# Side-chain replacements in a minibinder against a cyanobacterial 8-oxo-dGTP diphosphatase

Target, the 8-oxo-dGTP diphosphatase from Cyanophyceae: MHKIQGCVIILFNSDNKILLVLRDNKESIPFPNSWNLLGGFIEKGESPEECIRREIREEIEIELGNIKFFQKYTVYDREHYIFWKQINLDLTQVKLNEGQRLAYFSKDELEKYQLAFQCNKILNDFFSLVL

Starting minibinder, 94 residues: SLEQYKKIIKLLKELVESFKNLSEETIPEILKKVEEIAEEIKKLPDSDLKNEILKAIEELIEALKNKNFEAIKELVHVVRLFIEIAEKEAKREQ

Backbone model:
């Protein structure tokens, strides 16, 4: 069994809209051209919190302040650590270094999309338990 | 290193491409290609990434031998995840 560890962060604005990134349209990767939570894979010797801070710095060039842990999910013996933070980002000012584009989604909009990986379940749980 | 990640990416893309025509009839051809790619990966310098990729490929070889199509589909998905990991690492090294 494989052990790939990942981290993602649920960033939402004061209107409770969730920030997602449209994954690159490459046949070589899973879920091409699909909306995903920001995040990535945990490197050797890195804690999940260190991972998400590094990923956000690399992907959108933002230093996160305080963040909160939500839950850990397991898929195909992969572990995903889920963090969250309320933050109001002006997407016209944010640089995106990975993926096609960023967008905010309302809860109702999210129910209409099949998101990448386990994002639909993660966000449904998050709306039920945190928001 | 960048060169190691580029070699991994190339080999894993070749591996995934070989599953384009997966069927009971093509399994022997696919199995031969997967085994050749595994031997090429074994020649690379040792790393945690290399070891995890080889574990996935060994499971994929067993799934092919057993004609376990659900396991094959799952393991090809895992290989595509390793491609994404390697591509991100290569970008960081540039």
């Amino acid at each position: 069994m494989h052990k790939i560890q990942g981290c993602v962060i649920i960033l939402f604005n004061s209107d409770n809209k969730i920030l997602l990134v449209l994954r690159d349209n490459k046949e070589s990767i899973p879920f091409p051209n699909s909306w995903n939570l920001l995040g990535g894979f945990i490197e050797k010797g890195e804690s999940p919190e260190e991972c998400i801070r590094r990923e956000i710095r690399e992907e959108i060039e933002i230093e996160l302040g305080n963040i909160k842990f939500f839950q850990k999910y397991t898929v195909y013996d992969r572990e995903h650590y889920i963090f969250w933070k309320q933050i109001n980002l002006d997407l016209t000012q944010v640089k995106l270094n990975e993926g096609q584009r960023l967008a905010y989604f309302s809860k109702d909009e999210l129910e209409k999309y099949q998101l990448a990986f386990q994002c639909n379940k993660i966000l449904n749980d998050f709306f039920s338990l945190v928001l | 290193s960048l060169e190691q990640y580029k070699k991994i990416i190339k080999l894993l893309k070749e591996l995934v491409e070989s599953f384009k025509n997966l069927s009971e009839e093509t399994i022997p051809e696919i199995l031969k290609k997967v085994e050749e790619i595994a031997e090429e990966i074994k020649k690379l310098p040792d790393s945690d990434l290399k070891n995890e990729i080889l574990k996935a490929i060994e499971e994929l070889i067993e799934a092919l031998k057993n004609k376990n199509f659900e396991a094959i589909k799952e393991l090809v998905h895992v290989v595509r995840l390793f491609i994404e990991i390697a591509e991100k690492e290569a970008k960081r090294e540039q």

The site combined an exposed loop at target K26–P32, hydrophobic surface around target I4, F41, Y76 and F117, and an acidic region including target E43, E58 and E98. The starting binder met it mainly through helix 4, with smaller contributions from helices 1 and 3. All structures and outcomes here were computed, and none came from an experiment.

Each round modified the incumbent, the best design up to that point. Residues belong to the binder unless labelled as the target's.

## Round 1: H77→I

H77, on helix 4, rested against target P30 and F31. Isoleucine was predicted to stabilize the complex greatly, and this design became the incumbent. I77 lay against target R78 instead, and a nonpolar side chain may have suited that arginine's hydrocarbon stem better than a polar ring did.

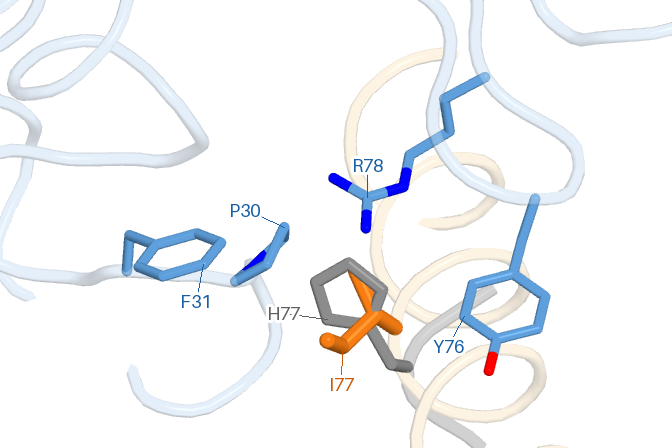
H77→I, with the old side chain in gray, the new one in orange, and target P30, F31, Y76 and R78 in blue. These views use one predicted model apiece and draw its polar contacts as dashes; the description keeps to bonds found in a majority of the models.

## Round 2: D48→N/E74→D/I85→V

D48 on helix 3 formed a salt bridge with target K44. On helix 4, E74 paired with target R78 and touched target Y76, while I85 met target F41. The set was predicted to destabilize the complex and was dropped. Both salt bridges disappeared while the aromatic contacts survived, suggesting a cost to neutralizing one acid and shortening the other.

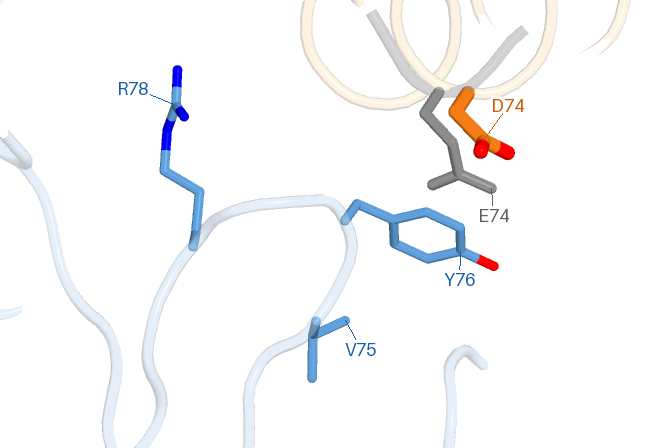
E74→D beside target V75, Y76 and R78.

## Round 3: V78→I/F82→L/E89→R

Along helix 4, V78 grazed target I4, D77 and R78, F82 touched target I4, and E89 sat near the like-charged target E43. A large predicted stabilization made this the incumbent. In a shifted pose, I78 reached target D77, L82 skimmed target R78, and R89 paired with target E43. E52 also gained a hydrogen bond to the backbone of target I4. Turning repulsion into attraction plausibly helped, though no replacement was tested alone.

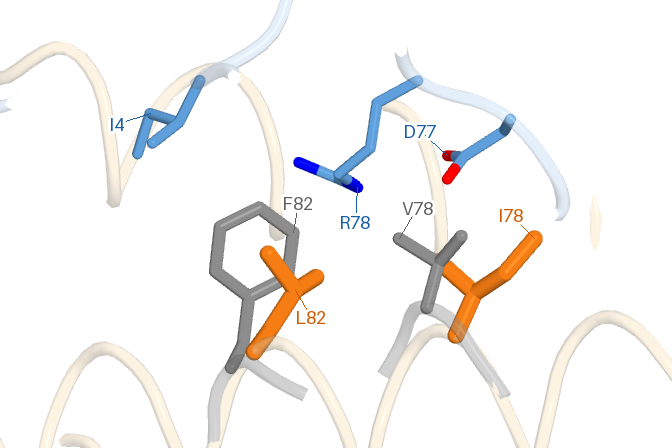
V78→I/F82→L with target I4, D77 and R78.

## Round 4: L81→M

L81 sat mid-interface among target P30, F41, R78 and F117. Methionine left predicted stability essentially unchanged, so leucine stayed. M81 kept those neighbours and added target Y76, suggesting that either hydrophobic side chain filled the space adequately.

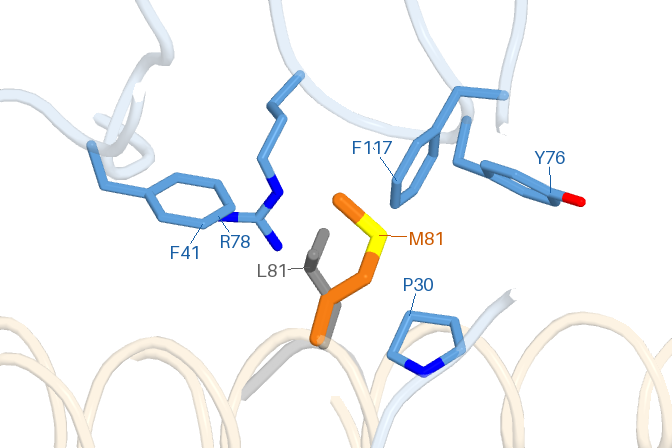
L81→M among target P30, F41, Y76, R78 and F117.

## Round 5: R89→K

R89 formed a salt bridge with target E43. Lysine was predicted to destabilize the complex sharply and was rejected. K89 kept the bridge, but D48 and E52 lost contacts around target K3 and I4. Positive charge alone was apparently insufficient; arginine's broader head may have supported a better placement of the binder.

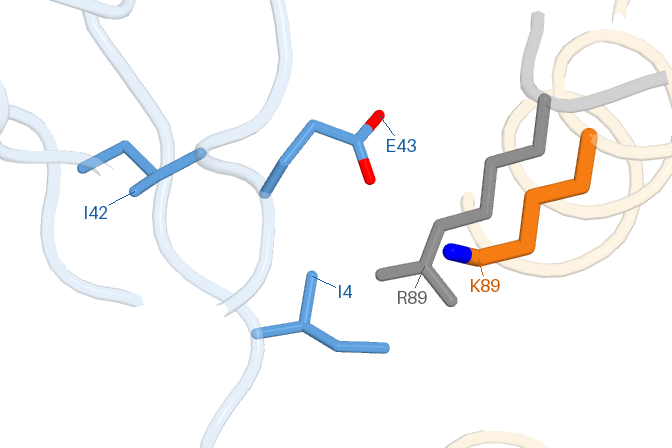
R89→K with target I4, I42 and E43.

## Round 6: R80→S/L82→I/R92→F

On helix 4, R80 hydrogen-bonded to the backbone of target E27 and I29, L82 grazed target R78, and R92 paired with target E43, E55 and E58. The modelled complex was strongly destabilized, and the incumbent stood. As the binder shifted, S80 retained only target P30, I82 met target I4, and F92 found no steady partner. Losing the polar bonds of both arginines was a likely cause.

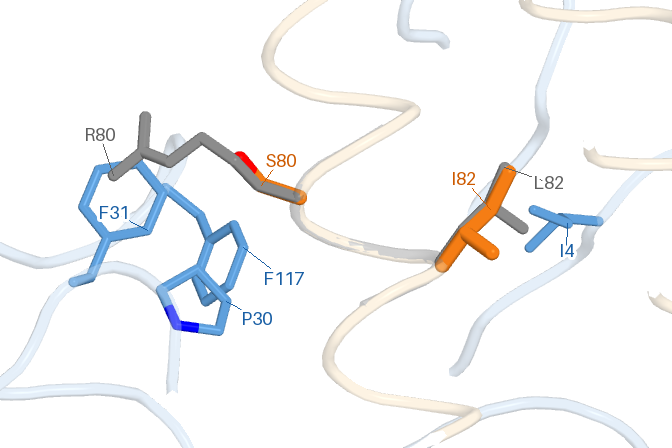
R80→S/L82→I near target I4, P30, F31 and F117, with the old binder overlaid on the new pose.

## Round 7: E84→A

E84, on helix 4, paired with target R23 and touched target I29, close to target E98. Alanine brought a large predicted destabilization and was discarded. A84 contacted target P30 and F41 in a shifted pose. The lost salt bridge had probably outweighed any repulsion from the nearby acid.

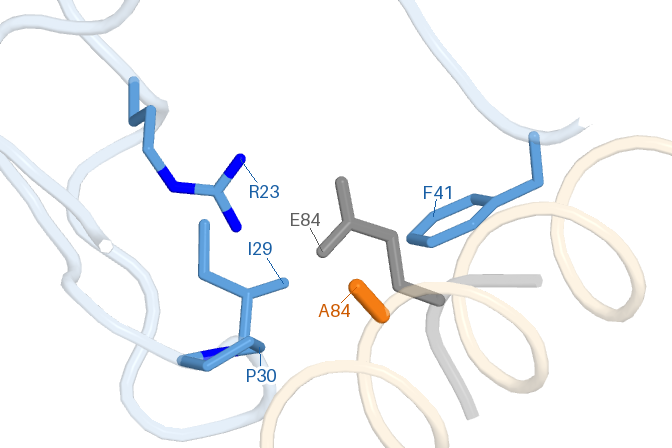
E84→A with target R23, I29, P30 and F41.

## Round 8: D48→G/R80→F/R89→N

D48 touched target I4, R80 held the backbone of target E27 and I29, and R89 paired with target E43. Together the replacements were predicted to destabilize the complex severely, and none was kept. The binder docked differently, with G48 and N89 disengaged. F80 still lay along target S28–P30, but its ring could not supply arginine's hydrogen bonds, which may have contributed.

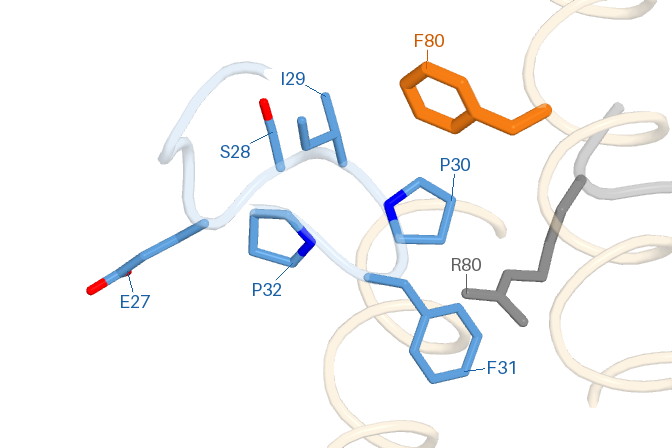
R80→F against the target loop from E27 to P32.

## Round 9: E52→G/I85→L/K88→S

E52 on helix 3 touched target K3, bonded to the backbone of target I4 and paired with target R78. I85 contacted target I4 and F41, while K88 met target F41 and bridged to target E55, E59 and E98. Predicted stability fell steeply, leaving the incumbent in place. L85 met target M1 and F41, G52 hardly reached the target, and S88 made no lasting contact. Removing charged anchors from both helices probably hurt.

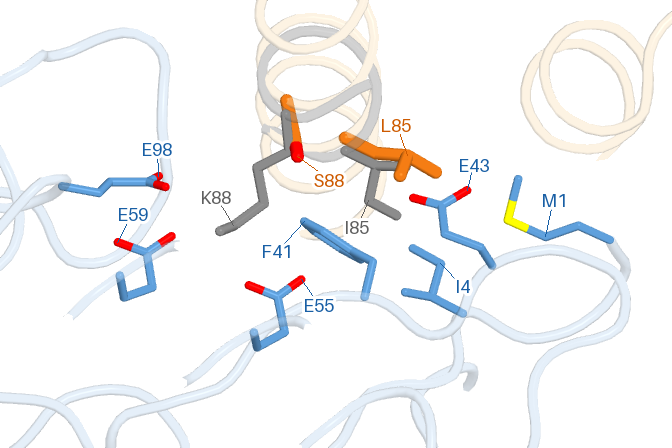
I85→L/K88→S with target M1, I4, F41, E43, E55, E59 and E98.

## Round 10: E52→S

This replacement addressed only E52, the partner of target K3, I4 and R78. Serine was predicted to destabilize the complex greatly and was not retained. S52 merely brushed target H2, presumably being too short for the backbone hydrogen bond and lacking the charge for the salt bridge.

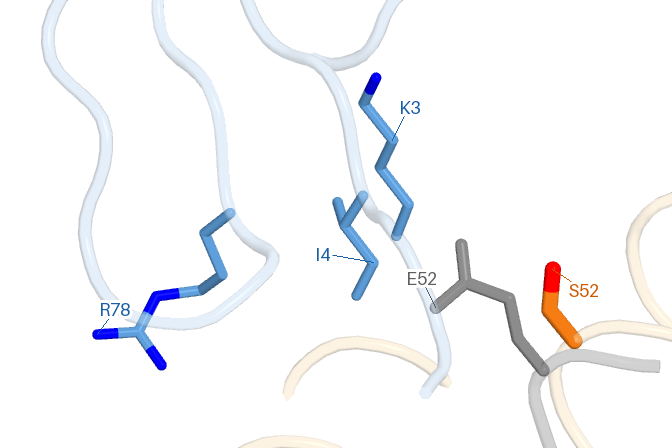
E52→S beside target K3, I4 and R78.

## Round 11: K88→F

K88 lay on target F41 with its charge among target E55, E59 and E98. Phenylalanine strongly destabilized the predicted complex, so lysine remained. The binder adopted another pose, placing F88 against target F12, W84, V130 and L131, away from the original site. The lysine's salt bridges may therefore have helped specify where the binder docked.

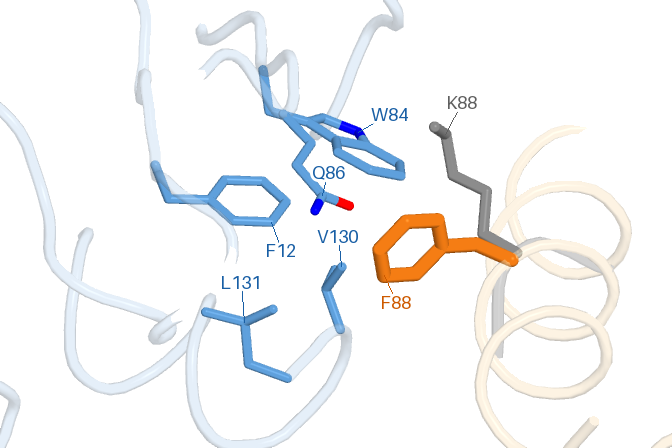
K88→F near target F12, W84, Q86, V130 and L131, with the old binder overlaid on the new pose.

## Round 12: L82→W

L82 made only glancing contact with target R78. Tryptophan was predicted to destabilize the complex and was set aside. W82 reached target I4, while D48 lost its contact with that residue and E52 lost its hydrogen bond there. The bulky ring may have displaced helix 3.

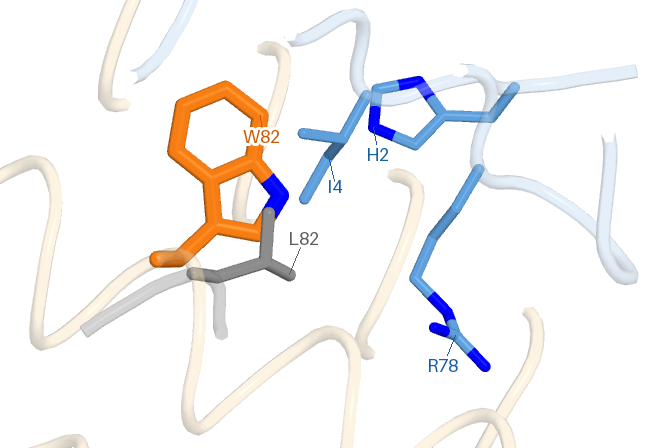
L82→W with target H2, I4 and R78.

## Round 13: N51→T/I77→K/K91→R

N51 on helix 3 touched target M1, I77 by now rested on target Y76, and K91 bonded to the backbone of target N97. The prediction was a much less stable complex, and the incumbent held. T51 and K77 had no steady partners, while R91 paired with target E98 but approached the positive target K26. The new bridge apparently could not offset the losses, which included E52's backbone hydrogen bond.

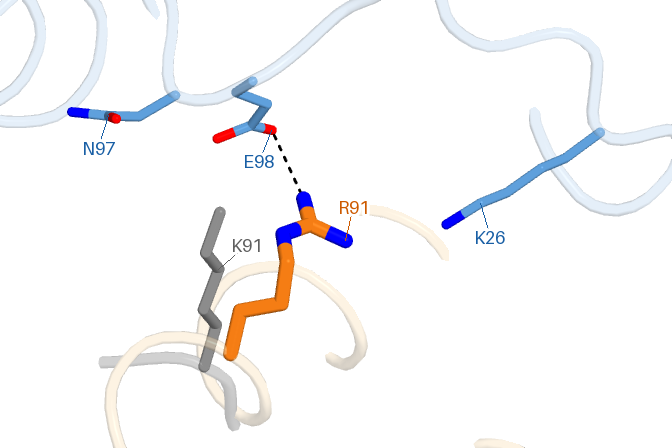
K91→R with target K26, N97 and E98.

## Round 14: E52→K

This replacement reversed the charge that engaged target K3, I4 and R78. It was predicted to destabilize the complex, and glutamate stayed. K52 only grazed target K3, without the hydrogen bond or salt bridge. Since neutral serine had fared worse, losing glutamate's specific bonds seemed a better explanation than charge repulsion.

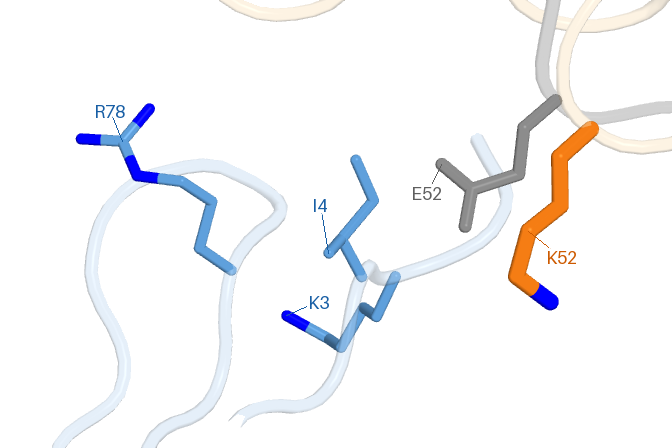
E52→K beside target K3, I4 and R78.

## Round 15: K13→E

K13, on helix 1, touched target S28. Glutamate was predicted to stabilize the complex and was carried into the incumbent. E13 contacted target E27 and S28, while L12 gained target S28, I77 target F31, and I78 target Y76. Local charge pairing did not explain the gain, as E13 sat beside another acid; the added packing may have been responsible.

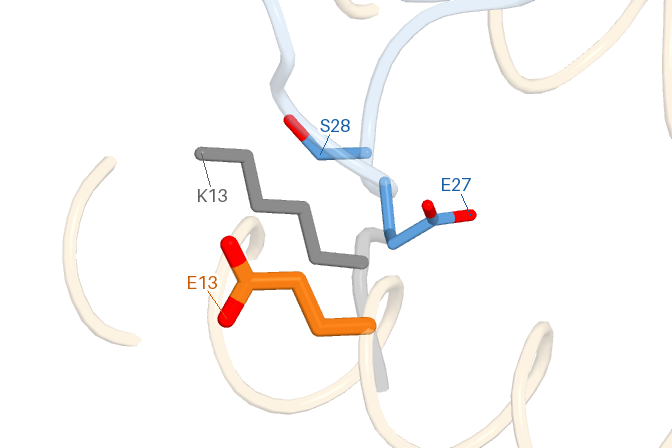
K13→E near target E27 and S28, with the old binder overlaid on the new pose.

## Round 16: R80→N/L82→E/K91→S

R80 gripped the backbone of target E27 and I29, L82 skimmed target R78, and K91 now lay near target K26. A large computed destabilization ruled this set out. In the shifted pose, N80 touched target P30 and F31 without the backbone bonds, E82 was disengaged, and S91 scarcely reached target K26. Losing R80 was again a plausible cause, though it was never replaced alone.

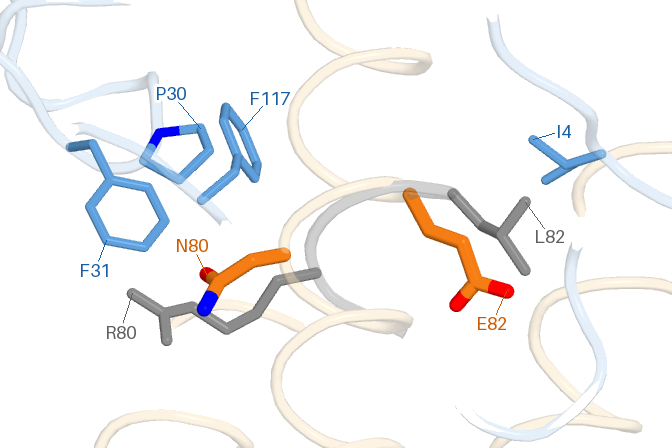
R80→N/L82→E near target I4, P30, F31 and F117, with the old binder overlaid on the new pose.

## Round 17: L12→F

L12, on helix 1, rested against target S28. Phenylalanine was predicted to destabilize the complex heavily and was rejected. F12 made only faint contact there, and R80 exchanged its backbone bonds to target E27 and I29 for bonding to target S28. The larger side chain probably disturbed the fit against this loop.

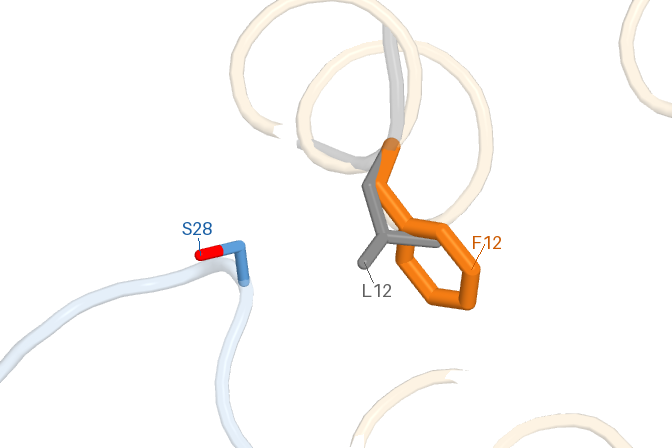
L12→F beside target S28.

## Round 18: E13→F/R89→H/R92→N

E13 touched target E27 and S28, R89 now bonded to the backbone of target I42, and R92 paired with target E43 and E58. The modelled complex was far less stable, so the incumbent remained. The binder shifted, F13 just brushed target E27, and H89 and N92 lost steady contact. Releasing the end of helix 4 from the acidic region likely contributed.

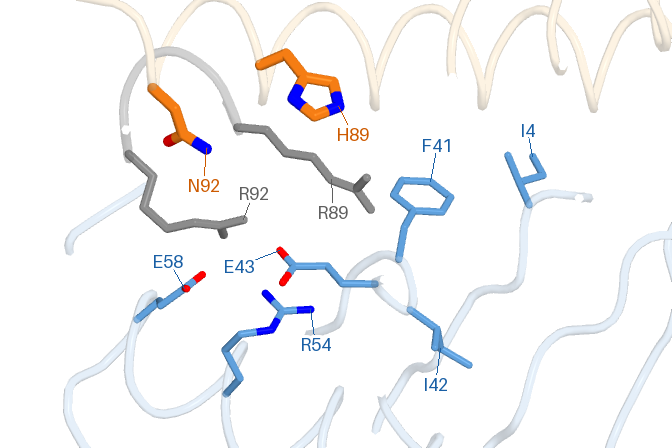
R89→H/R92→N with target I4, F41, I42, E43, R54 and E58.

## Round 19: L49→I/L82→E/R92→T

L49 on helix 3 touched target I4, L82 grazed target R78, and R92 bridged to target E43 and E58. These replacements were predicted to destabilize the complex greatly and were dropped. In a shifted pose, I49 kept target I4 and E82 paired with target R78, but T92 barely reached target E58. The new bridge seemingly failed to compensate for losing R92's bridges and E52's backbone bond.

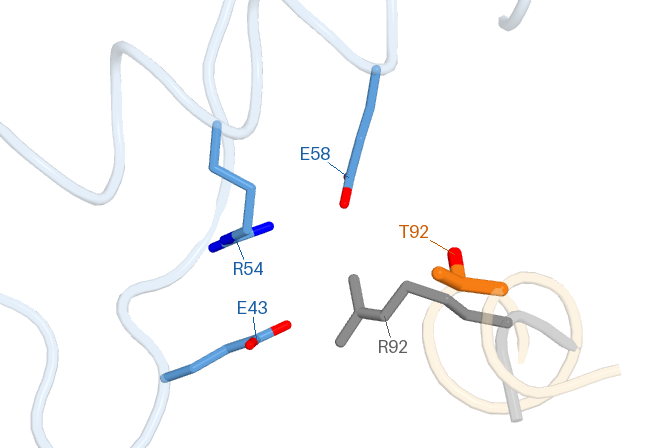
R92→T with target E43, R54 and E58.

## The final design and what the target favors

The best design came from round 15 and carried K13→E/H77→I/V78→I/F82→L/E89→R. Its complex was predicted to be far more stable than the starting one, with a confidently modelled interface.

Final sequence: SLEQYKKIIKLLEELVESFKNLSEETIPEILKKVEEIAEEIKKLPDSDLKNEILKAIEELIEALKNKNFEAIKELVIIVRLLIEIAEKRAKREQ

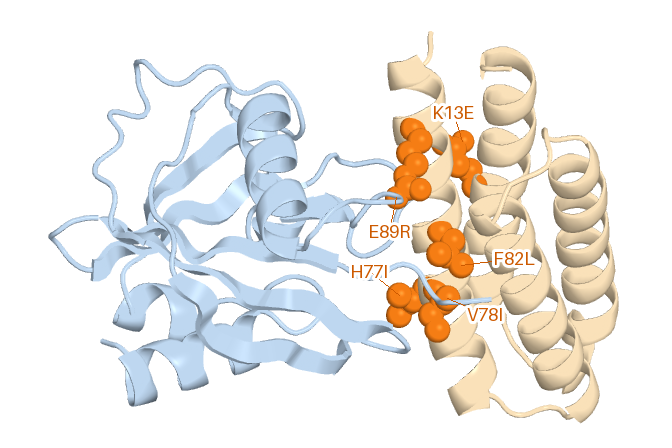
The final complex, with the target in pale blue, the binder in pale orange, and side chains that differ from the start as orange spheres.

The predictions favored an aliphatic centre on helix 4: I77 and I78 around target Y76, leucine or methionine at 81 against target P30, F41 and F117, and I85 on target F41.

Around that centre, they favored long charged side chains with specific partners. Single replacements supported E52 at target R78 and the backbone of target I4, E84 opposite target R23, K88 near target E98, and arginine over lysine at 89 near target I42 and E43. Combined replacements pointed less directly to R80 for the target loop's backbone and R92 for target E43 and E58. On helix 1, L12 and E13 were preferred beside target S28.

The predictions argued against shortening or neutralizing these anchors, and against introducing bulky aromatics at 12, 82 or 88. Hydrophobic contacts gained at the expense of the surrounding polar bonds generally left the modelled complex less stable.